# Designing a minibinder against a fungal L-PSP family protein

The starting design is a 92-residue minibinder modelled against an endoribonuclease L-PSP family protein from Dikarya.

Target sequence: MSHLQYFNYKGFGEHQRDNYWYSQAVRVGDRIECAGQGGWDPSNGKIPADLTEEIDQAFANVELALKTAGGKGWSQVFRNTIYLVDINEEAMQAIVRNFKKWLPDHQPINTLLGVKQLGLPGMRVEIEVVAHVPESA

Starting design: GNAADIDPDSPFFKFDYKMQINVYLYAEEPGAAKELLKVLQAMLKALEKKGDPKYKDQIKIVKELIAKVEKAKDPPDDKDVDEVVALIRKMN

Folding the sequences together gives this model.
Amino acid sequence: MSHLQYFNYKGFGEHQRDNYWYSQAVRVGDRIECAGQGGWDPSNGKIPADLTEEIDQAFANVELALKTAGGKGWSQVFRNTIYLVDINEEAMQAIVRNFKKWLPDHQPINTLLGVKQLGLPGMRVEIEVVAHVPESA
Amino acid sequence: GNAADIDPDSPFFKFDYKMQINVYLYAEEPGAAKELLKVLQAMLKALEKKGDPKYKDQIKIVKELIAKVEKAKDPPDDKDVDEVVALIRKMN
Repeated sequence: MSHLQYFNYKGFGEHQRDNYWYSQAVRVGDRIECAGQGGWDPSNGKIPADLTEEIDQAFANVELALKTAGGKGWSQVFRNTIYLVDINEEAMQAIVRNFKKWLPDHQPINTLLGVKQLGLPGMRVEIEVVAHVPESA
Repeated sequence: GNAADIDPDSPFFKFDYKMQINVYLYAEEPGAAKELLKVLQAMLKALEKKGDPKYKDQIKIVKELIAKVEKAKDPPDDKDVDEVVALIRKMN
């Protein structure tokens, strides 16, 4: 048995655990690390046709993964990595808008990469994060 | 490949087949288009086996995908990939 706790939100997370053998988040000491989150609907895996809706959903899925792992969400994120199939103005505007929405009080470190493809046909965004969850005194 | 008979009533039916499509859609080896065709044919068979009119639109799109892959290069080139992805987005 692993000494680490792994977390899987209902629907997509449990489906991926059972059928693709991985988890959405793991607690490592005072950190939560999340598997990359795409813009899928957690209940059925559907990805929005609209690019900005896909990006919005990916940010929401990061929040879901962090909370499922016992964190407070984006407010505890200090590092994010964003993978885009196509780096373009529309994508960048949606990403910055979501940063401002989810991160009103801090500005985590970021890496942004263009990639040839992601895990689903036509999938355009995936977001990995690391959060710091301080222990209570 | 995936030989499992996936239930079209599962909320992840399309997701699971899309994962398998993605494996072969971007492969660079000869035989990739043939394997992609097998995945799509299995998807069609699962939908048709149900016999439920609610799958009519999905069946139409999967048949269009099959026709595209039958005409595609092996392995699929960038144009083939773009056309397949466009059809997959209609199946959402």

The binder's first helix and adjoining loops supply most of the interface. Binder Phe12, Phe15, Asp16 and Met19 meet a surface formed by target Phe12, His15, Gln16, Tyr20 and the loop around Gly45. Further along, binder Asn22 hydrogen-bonds to the target loop leading to Pro121, and binder Glu28 forms a salt bridge with target Lys116. The binder's fourth helix approaches Pro121 as well, and its final residue reaches target Ile47.

All structures and binding effects described here, however plausible, are computed predictions rather than measurements. Each round makes one mutation in the current lead, initially the starting design.

## Round 1: Asn92 to Asp

Mutating binder Asn92 to Asp leaves predicted affinity about the same. This terminal residue trades its hydrogen bond to the backbone of target Ile47 for packing against target Lys46 and a bond to that lysine from its own backbone. Elsewhere, binder Phe12 and Val85 lose some packing, while binder Lys14 escapes the like charge of Lys46. These shifts may cancel out, and the starting design remains the lead.

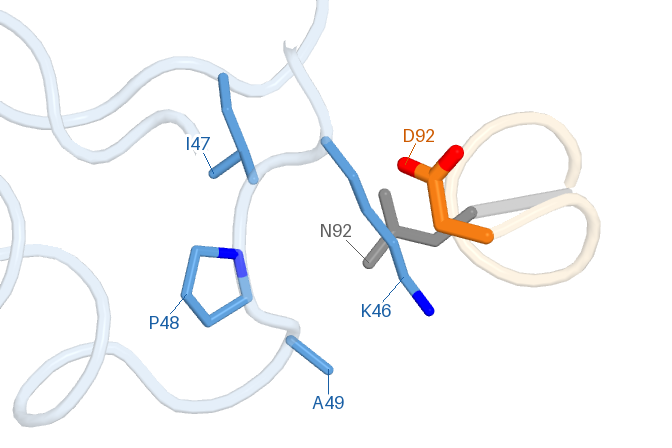
Binder Asn92 to Asp near target Lys46 and Ile47, with the old side chain gray, the new one orange and target residues blue. Each close-up shows one of several predicted models, with close polar atoms joined by dashes; the discussion ignores those that don't recur across predictions.

## Round 2: Arg89 to Phe

Changing binder Arg89 to Phe is predicted to strengthen binding greatly. The arginine, in the fourth helix, hydrogen-bonds to the backbone of target Gly122 but sits near the positive charge of target Arg124. Phenylalanine gives up that bond and lies against target Ile47, Pro48, Ala49 and Gly122. The gain probably comes from covering this largely nonpolar patch while removing a repulsion. This design becomes the current lead.

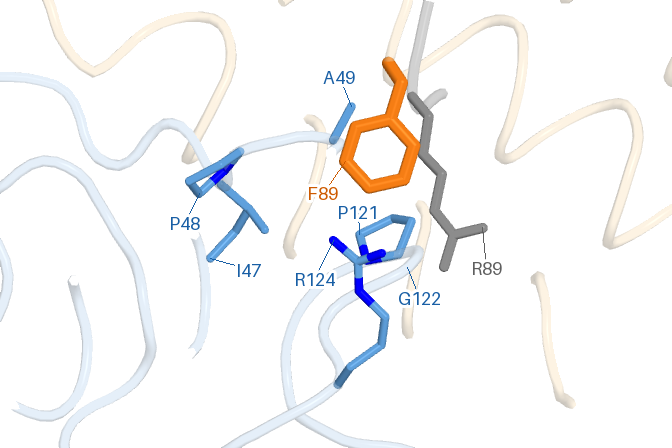
Binder Arg89 to Phe with target Ile47, Pro48, Ala49, Gly122 and Arg124.

## Round 3: Lys18 to Arg

Replacing binder Lys18 with Arg is expected to reduce affinity sharply. Both side chains are positive, and both rest against target Pro121 from the first helix, so the contacts do not explain the loss. Even a conservative substitution can be costly, and the lead keeps lysine.

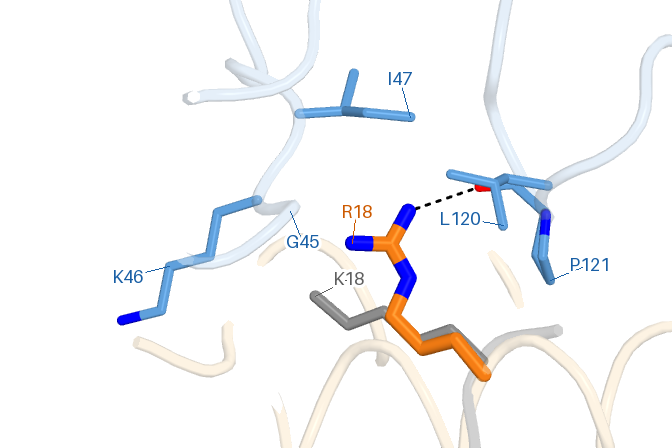
Binder Lys18 to Arg beside target Leu120 and Pro121.

## Round 4: Ile88 to Tyr

With binder Ile88 mutated to Tyr, predicted affinity is far lower. Isoleucine touches target Pro121 from the fourth helix, whereas the variant cannot be placed on the target with confidence. An aromatic ring may be too bulky here. Ile88 stays.

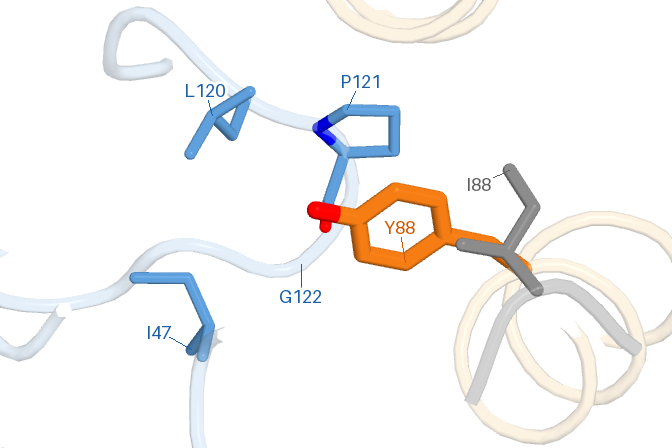
Binder Ile88 to Tyr, overlaid on the earlier pose, near target Ile47 and Pro121.

## Round 5: Phe12 to Tyr

The mutation of binder Phe12 to Tyr is predicted to weaken binding. From the loop before the first helix, phenylalanine nestles among target Gly11, Phe12, His15, Ser43, Asn44 and Gly45. Tyrosine keeps most of this packing and adds hydrogen bonds to the backbone of target Gly11, Phe12 and Ser43, but loses Gly45. Those bonds may not repay the cost of taking a hydroxyl out of water and fitting it into a snug site. The lead is unchanged.

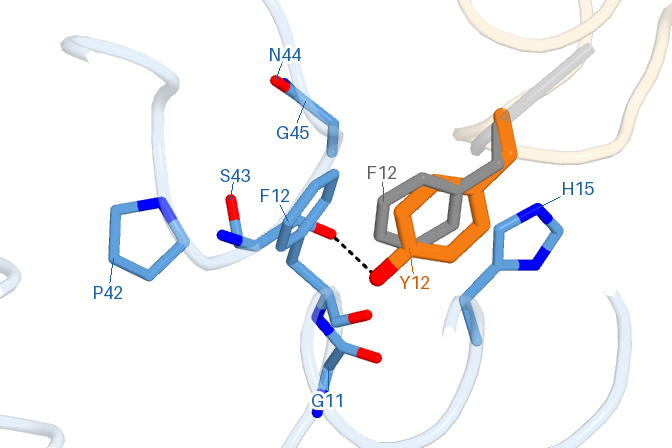
Binder Phe12 to Tyr among target Gly11, Phe12, His15, Ser43 and Gly45.

## Round 6: Phe12 to Asn

When binder Phe12 becomes Asn, predicted affinity falls steeply. No reliable pose emerges. A short polar amide presumably cannot replace the broad ring lying between target His15 and the Ser43 to Gly45 loop, so the mutation is dropped.

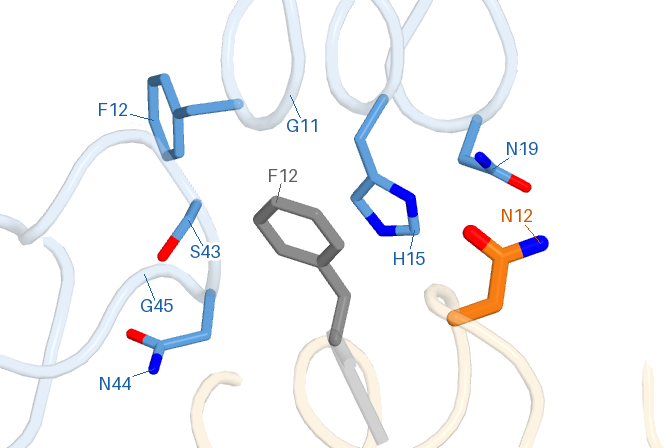
Binder Phe12 to Asn, overlaid on the earlier pose, with target Phe12, His15 and Asn44.

## Round 7: Asn22 to Asp

Mutating binder Asn22 to Asp is expected to reduce affinity severely. From the first helix, asparagine hydrogen-bonds to the backbone of target Leu118 and Gly119 and lies along Gly119, Leu120 and Pro121. The variant's placement is uncertain. Aspartate has nearly the same shape, but its side chain is charged and cannot donate a hydrogen bond, which would suit it poorly to any backbone carbonyls facing it. Asn22 is retained.

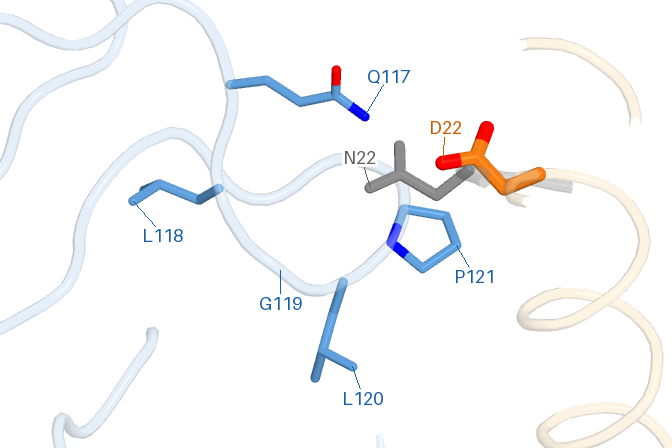
Binder Asn22 to Asp beside target Leu118, Gly119, Leu120 and Pro121.

## Round 8: Phe89 to Leu

Predicted affinity is lower when binder Phe89 is changed to Leu. Leucine only grazes target Pro121 and Gly122, leaving the Ile47 to Ala49 patch that the ring covers, and binder Ile21 loses contact with Pro121. Being hydrophobic seems insufficient without the ring's reach. The lead keeps Phe89.

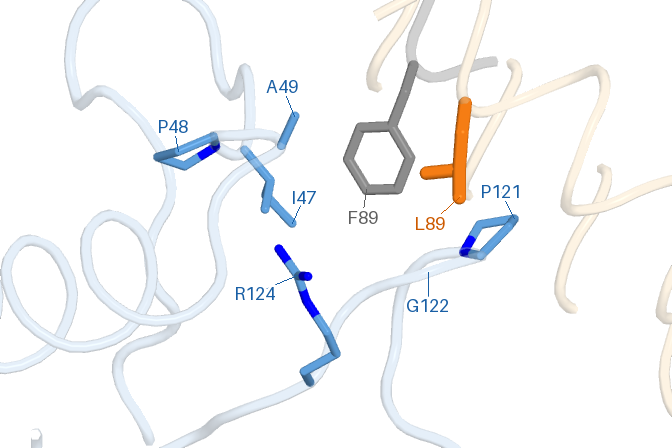
Binder Phe89 to Leu with target Ile47, Pro48, Ala49, Pro121 and Gly122.

## Round 9: Phe15 to Tyr

The mutation of binder Phe15 to Tyr is expected to enhance affinity. This ring in the first helix keeps its packing against target Phe12, Gln16, Tyr20, Gly45 and Leu120, and gains a hydrogen bond to Gln16. Unlike at binder position 12, the hydroxyl finds a partner without sacrificing a contact, which likely accounts for the benefit. The design carrying Tyr15 and Phe89 is now the current lead.

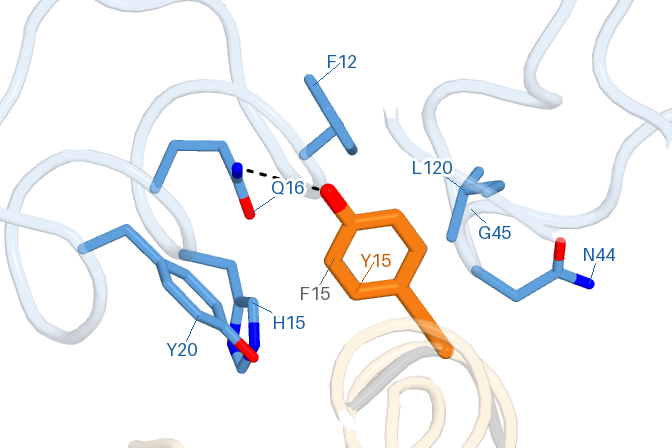
Binder Phe15 to Tyr among target Phe12, Gln16, Tyr20, Gly45 and Leu120.

## Round 10: Asn92 to Asp

Changing binder Asn92 to Asp in the new lead makes little difference to predicted affinity. Contact with target Lys46 persists, while the hydrogen bond to the Ile47 backbone disappears. That bond appears dispensable, or its loss is offset by having a negative charge near the lysine. The lead stays as it is.

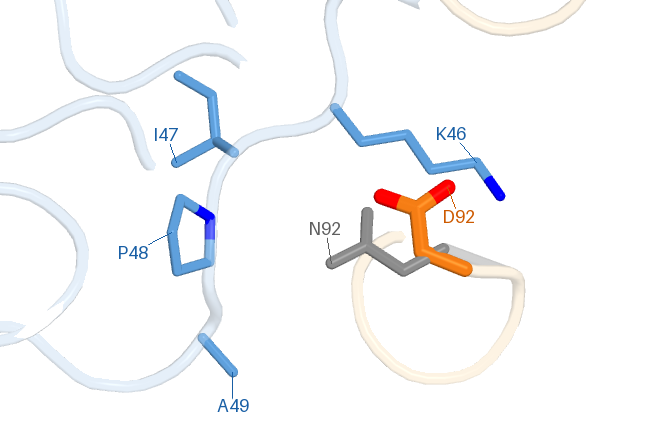
Binder Asn92 to Asp near target Lys46, Ile47 and Pro48.

## Round 11: Asn92 to Tyr

Replacing binder Asn92 with Tyr is predicted to weaken binding considerably. Tyrosine still touches target Lys46 but lacks the bond to Ile47, and binder Val85 loses contact with target Gly122. Since aspartate gives up the same bond harmlessly, the likelier cause is a bulky ring disturbing how the fourth helix sits. The mutation is not kept.

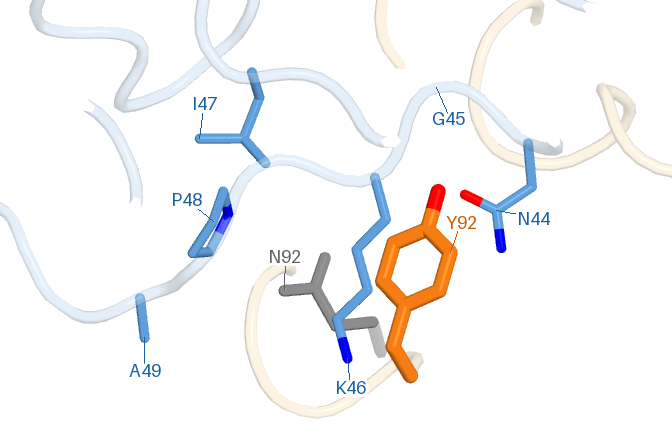
Binder Asn92 to Tyr beside target Gly45, Lys46 and Ile47.

## Round 12: Phe89 to Lys

Predicted affinity is much lower with binder Phe89 mutated to Lys. The ring's packing on target Ile47, Pro48 and Ala49 vanishes, and lysine merely brushes Gly122. Binder Ile21 and Val85 also lose contact with target Pro121 and Gly122, respectively. Like the original arginine, a flexible positive side chain seems a poor match for a nonpolar patch near target Arg124. Phe89 remains.

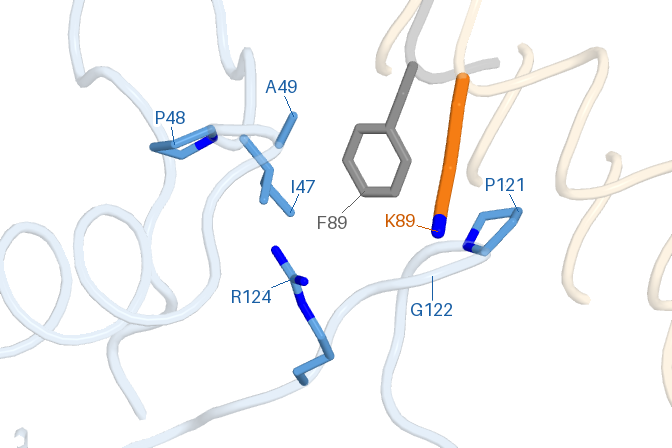
Binder Phe89 to Lys with target Ile47, Pro48, Ala49, Gly122 and Arg124.

## Round 13: Met43 to Phe

Mutating binder Met43 to Phe is expected to reduce affinity greatly. The methionine, in the second helix, makes no lasting contact with the target, yet the variant has no dependable pose. Interface contacts cannot explain this, though a rigid ring might disturb the binder's own fold. The lead is unchanged.

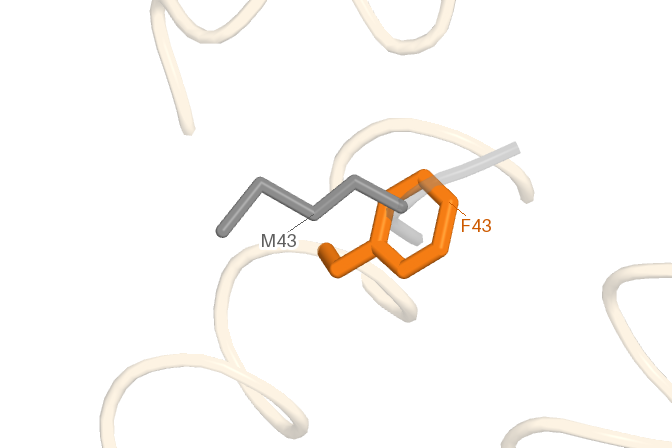
Binder Met43 to Phe, with no target residue close enough to be drawn.

## Round 14: Asp16 to Asn

The change from binder Asp16 to Asn is predicted to weaken binding drastically. Aspartate hydrogen-bonds from the first helix to target His15 and Tyr20, and the variant does not settle into a confident position. A charged carboxylate can accept hydrogen bonds through both oxygens, a role the neutral amide probably fills less well. Asp16 stays.

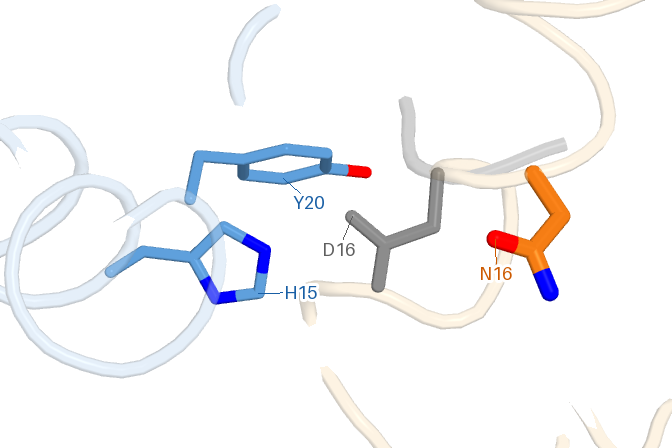
Binder Asp16 to Asn, overlaid on the earlier pose, with target His15 and Tyr20.

## Round 15: Phe12 to Ala

Shortening binder Phe12 to Ala gives far lower predicted affinity. The variant's binding mode is uncertain. A methyl group would leave the space between target Phe12, His15 and Asn44 largely empty, suggesting that the ring serves as an anchor. The mutation is set aside.

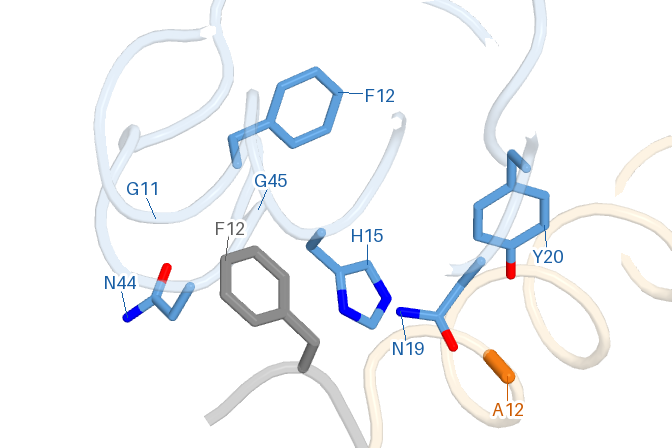
Binder Phe12 to Ala, overlaid on the earlier pose, with target Gly11, Phe12, His15 and Asn44.

## Round 16: Phe12 to Met

Exchanging binder Phe12 for Met is expected to reduce affinity sharply. Although methionine is sizeable and nonpolar, it yields no trustworthy pose. Of the replacements tried here, only tyrosine keeps a defined placement, so the site beside target His15 seems to need a flat aromatic ring. The lead retains phenylalanine.

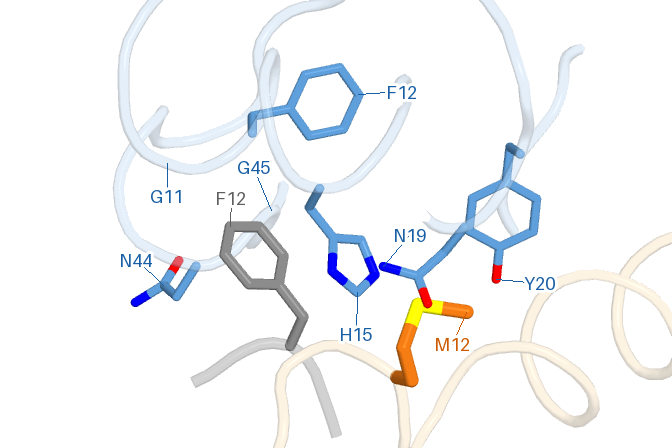
Binder Phe12 to Met, overlaid on the earlier pose, with target Phe12, His15, Asn44 and Gly45.

## Round 17: Phe89 to Leu

In the Tyr15 background, mutating binder Phe89 to Leu is predicted to weaken binding greatly. Leucine again misses target Ile47 to Ala49 and makes only glancing contact with Pro121. Binder Lys18 and Ile21 lose their packing on that proline, and binder Val85 leaves target Gly122. These wider losses may explain why the penalty exceeds that in round 8. Phe89 is kept.

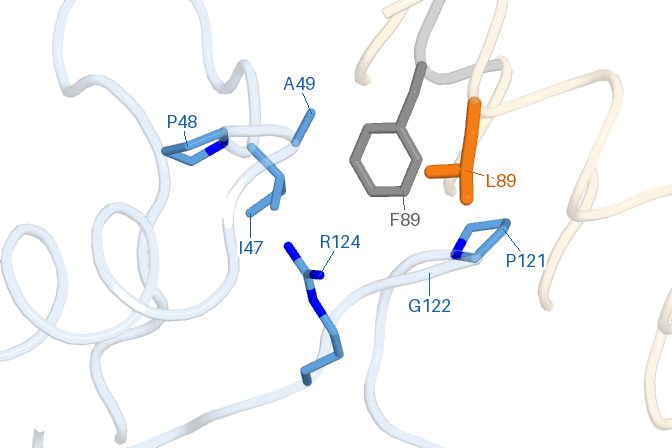
Binder Phe89 to Leu near target Ile47, Pro48, Ala49 and Pro121.

## Round 18: Ile88 to Trp

Predicted affinity drops steeply when binder Ile88 becomes Trp. Tryptophan loses the contact with target Pro121 and finds no steady replacement. Binder Phe12 loses target Gly45, binder Phe89 loses target Pro48, and binder Asn92 loses its bond to target Ile47. Binder Asp16 gains packing on target Tyr20, but binder Lys14 comes near the like charge of target Lys46. As with tyrosine, a large ring seems not to fit, and the lead stands.

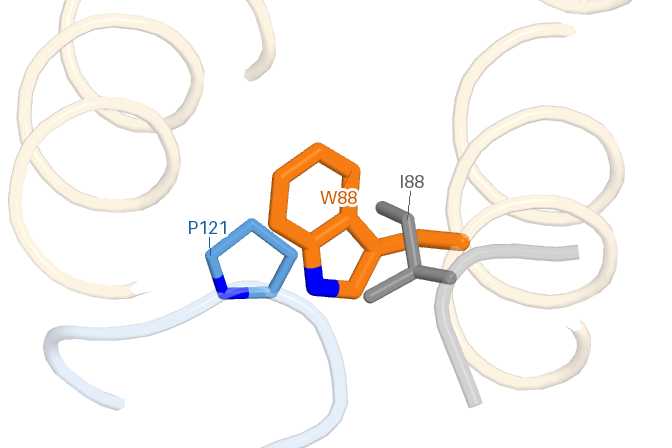
Binder Ile88 to Trp with target Pro121.

## The resulting design

The best design is the lead from round 9, carrying Arg89 to Phe and Phe15 to Tyr. Its interface is confidently modelled, and its predicted affinity is far higher than that of the starting design.

Final sequence: GNAADIDPDSPFFKYDYKMQINVYLYAEEPGAAKELLKVLQAMLKALEKKGDPKYKDQIKIVKELIAKVEKAKDPPDDKDVDEVVALIFKMN

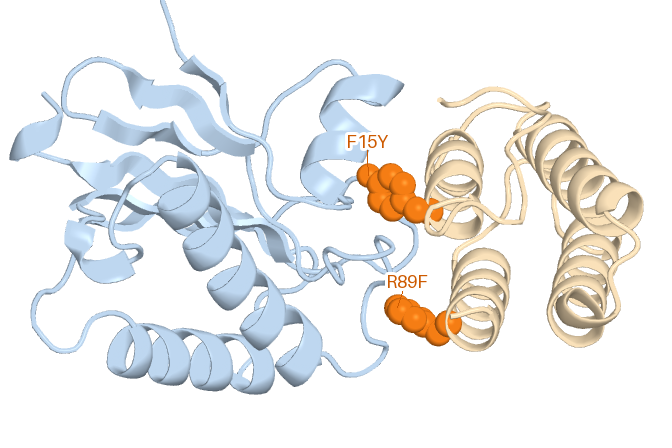
The whole final complex, with the target pale blue, the binder pale orange and the mutated side chains Tyr15 and Phe89 as orange spheres.

## What this target wants from a binder

The predictions favor aromatic rings at three binder positions: phenylalanine at 12, between target His15 and the Gly45 loop; tyrosine at 15, bonding to target Gln16; and phenylalanine at 89, covering target Ile47 to Ala49. They also favor specific polar groups, with a carboxylate at binder 16 for target His15 and Tyr20, and an amide at binder 22 for the backbone of target Leu118 and Gly119.

Around target Pro121, the models prefer lysine to arginine at binder 18 and isoleucine to large rings at 88. Binder Met19, Ile21, Tyr26, Glu28 and Val85 also make contacts, but their preferences are untested. Binder position 92 tolerates asparagine or aspartate.

The predictions argue against nonaromatic residues or an added hydroxyl at binder 12, leucine or a positive charge at 89, and swapping acid and amide at 16 or 22. They likewise disfavor bulky rings at 88 and 92, and phenylalanine at 43, even though that position lies away from the target.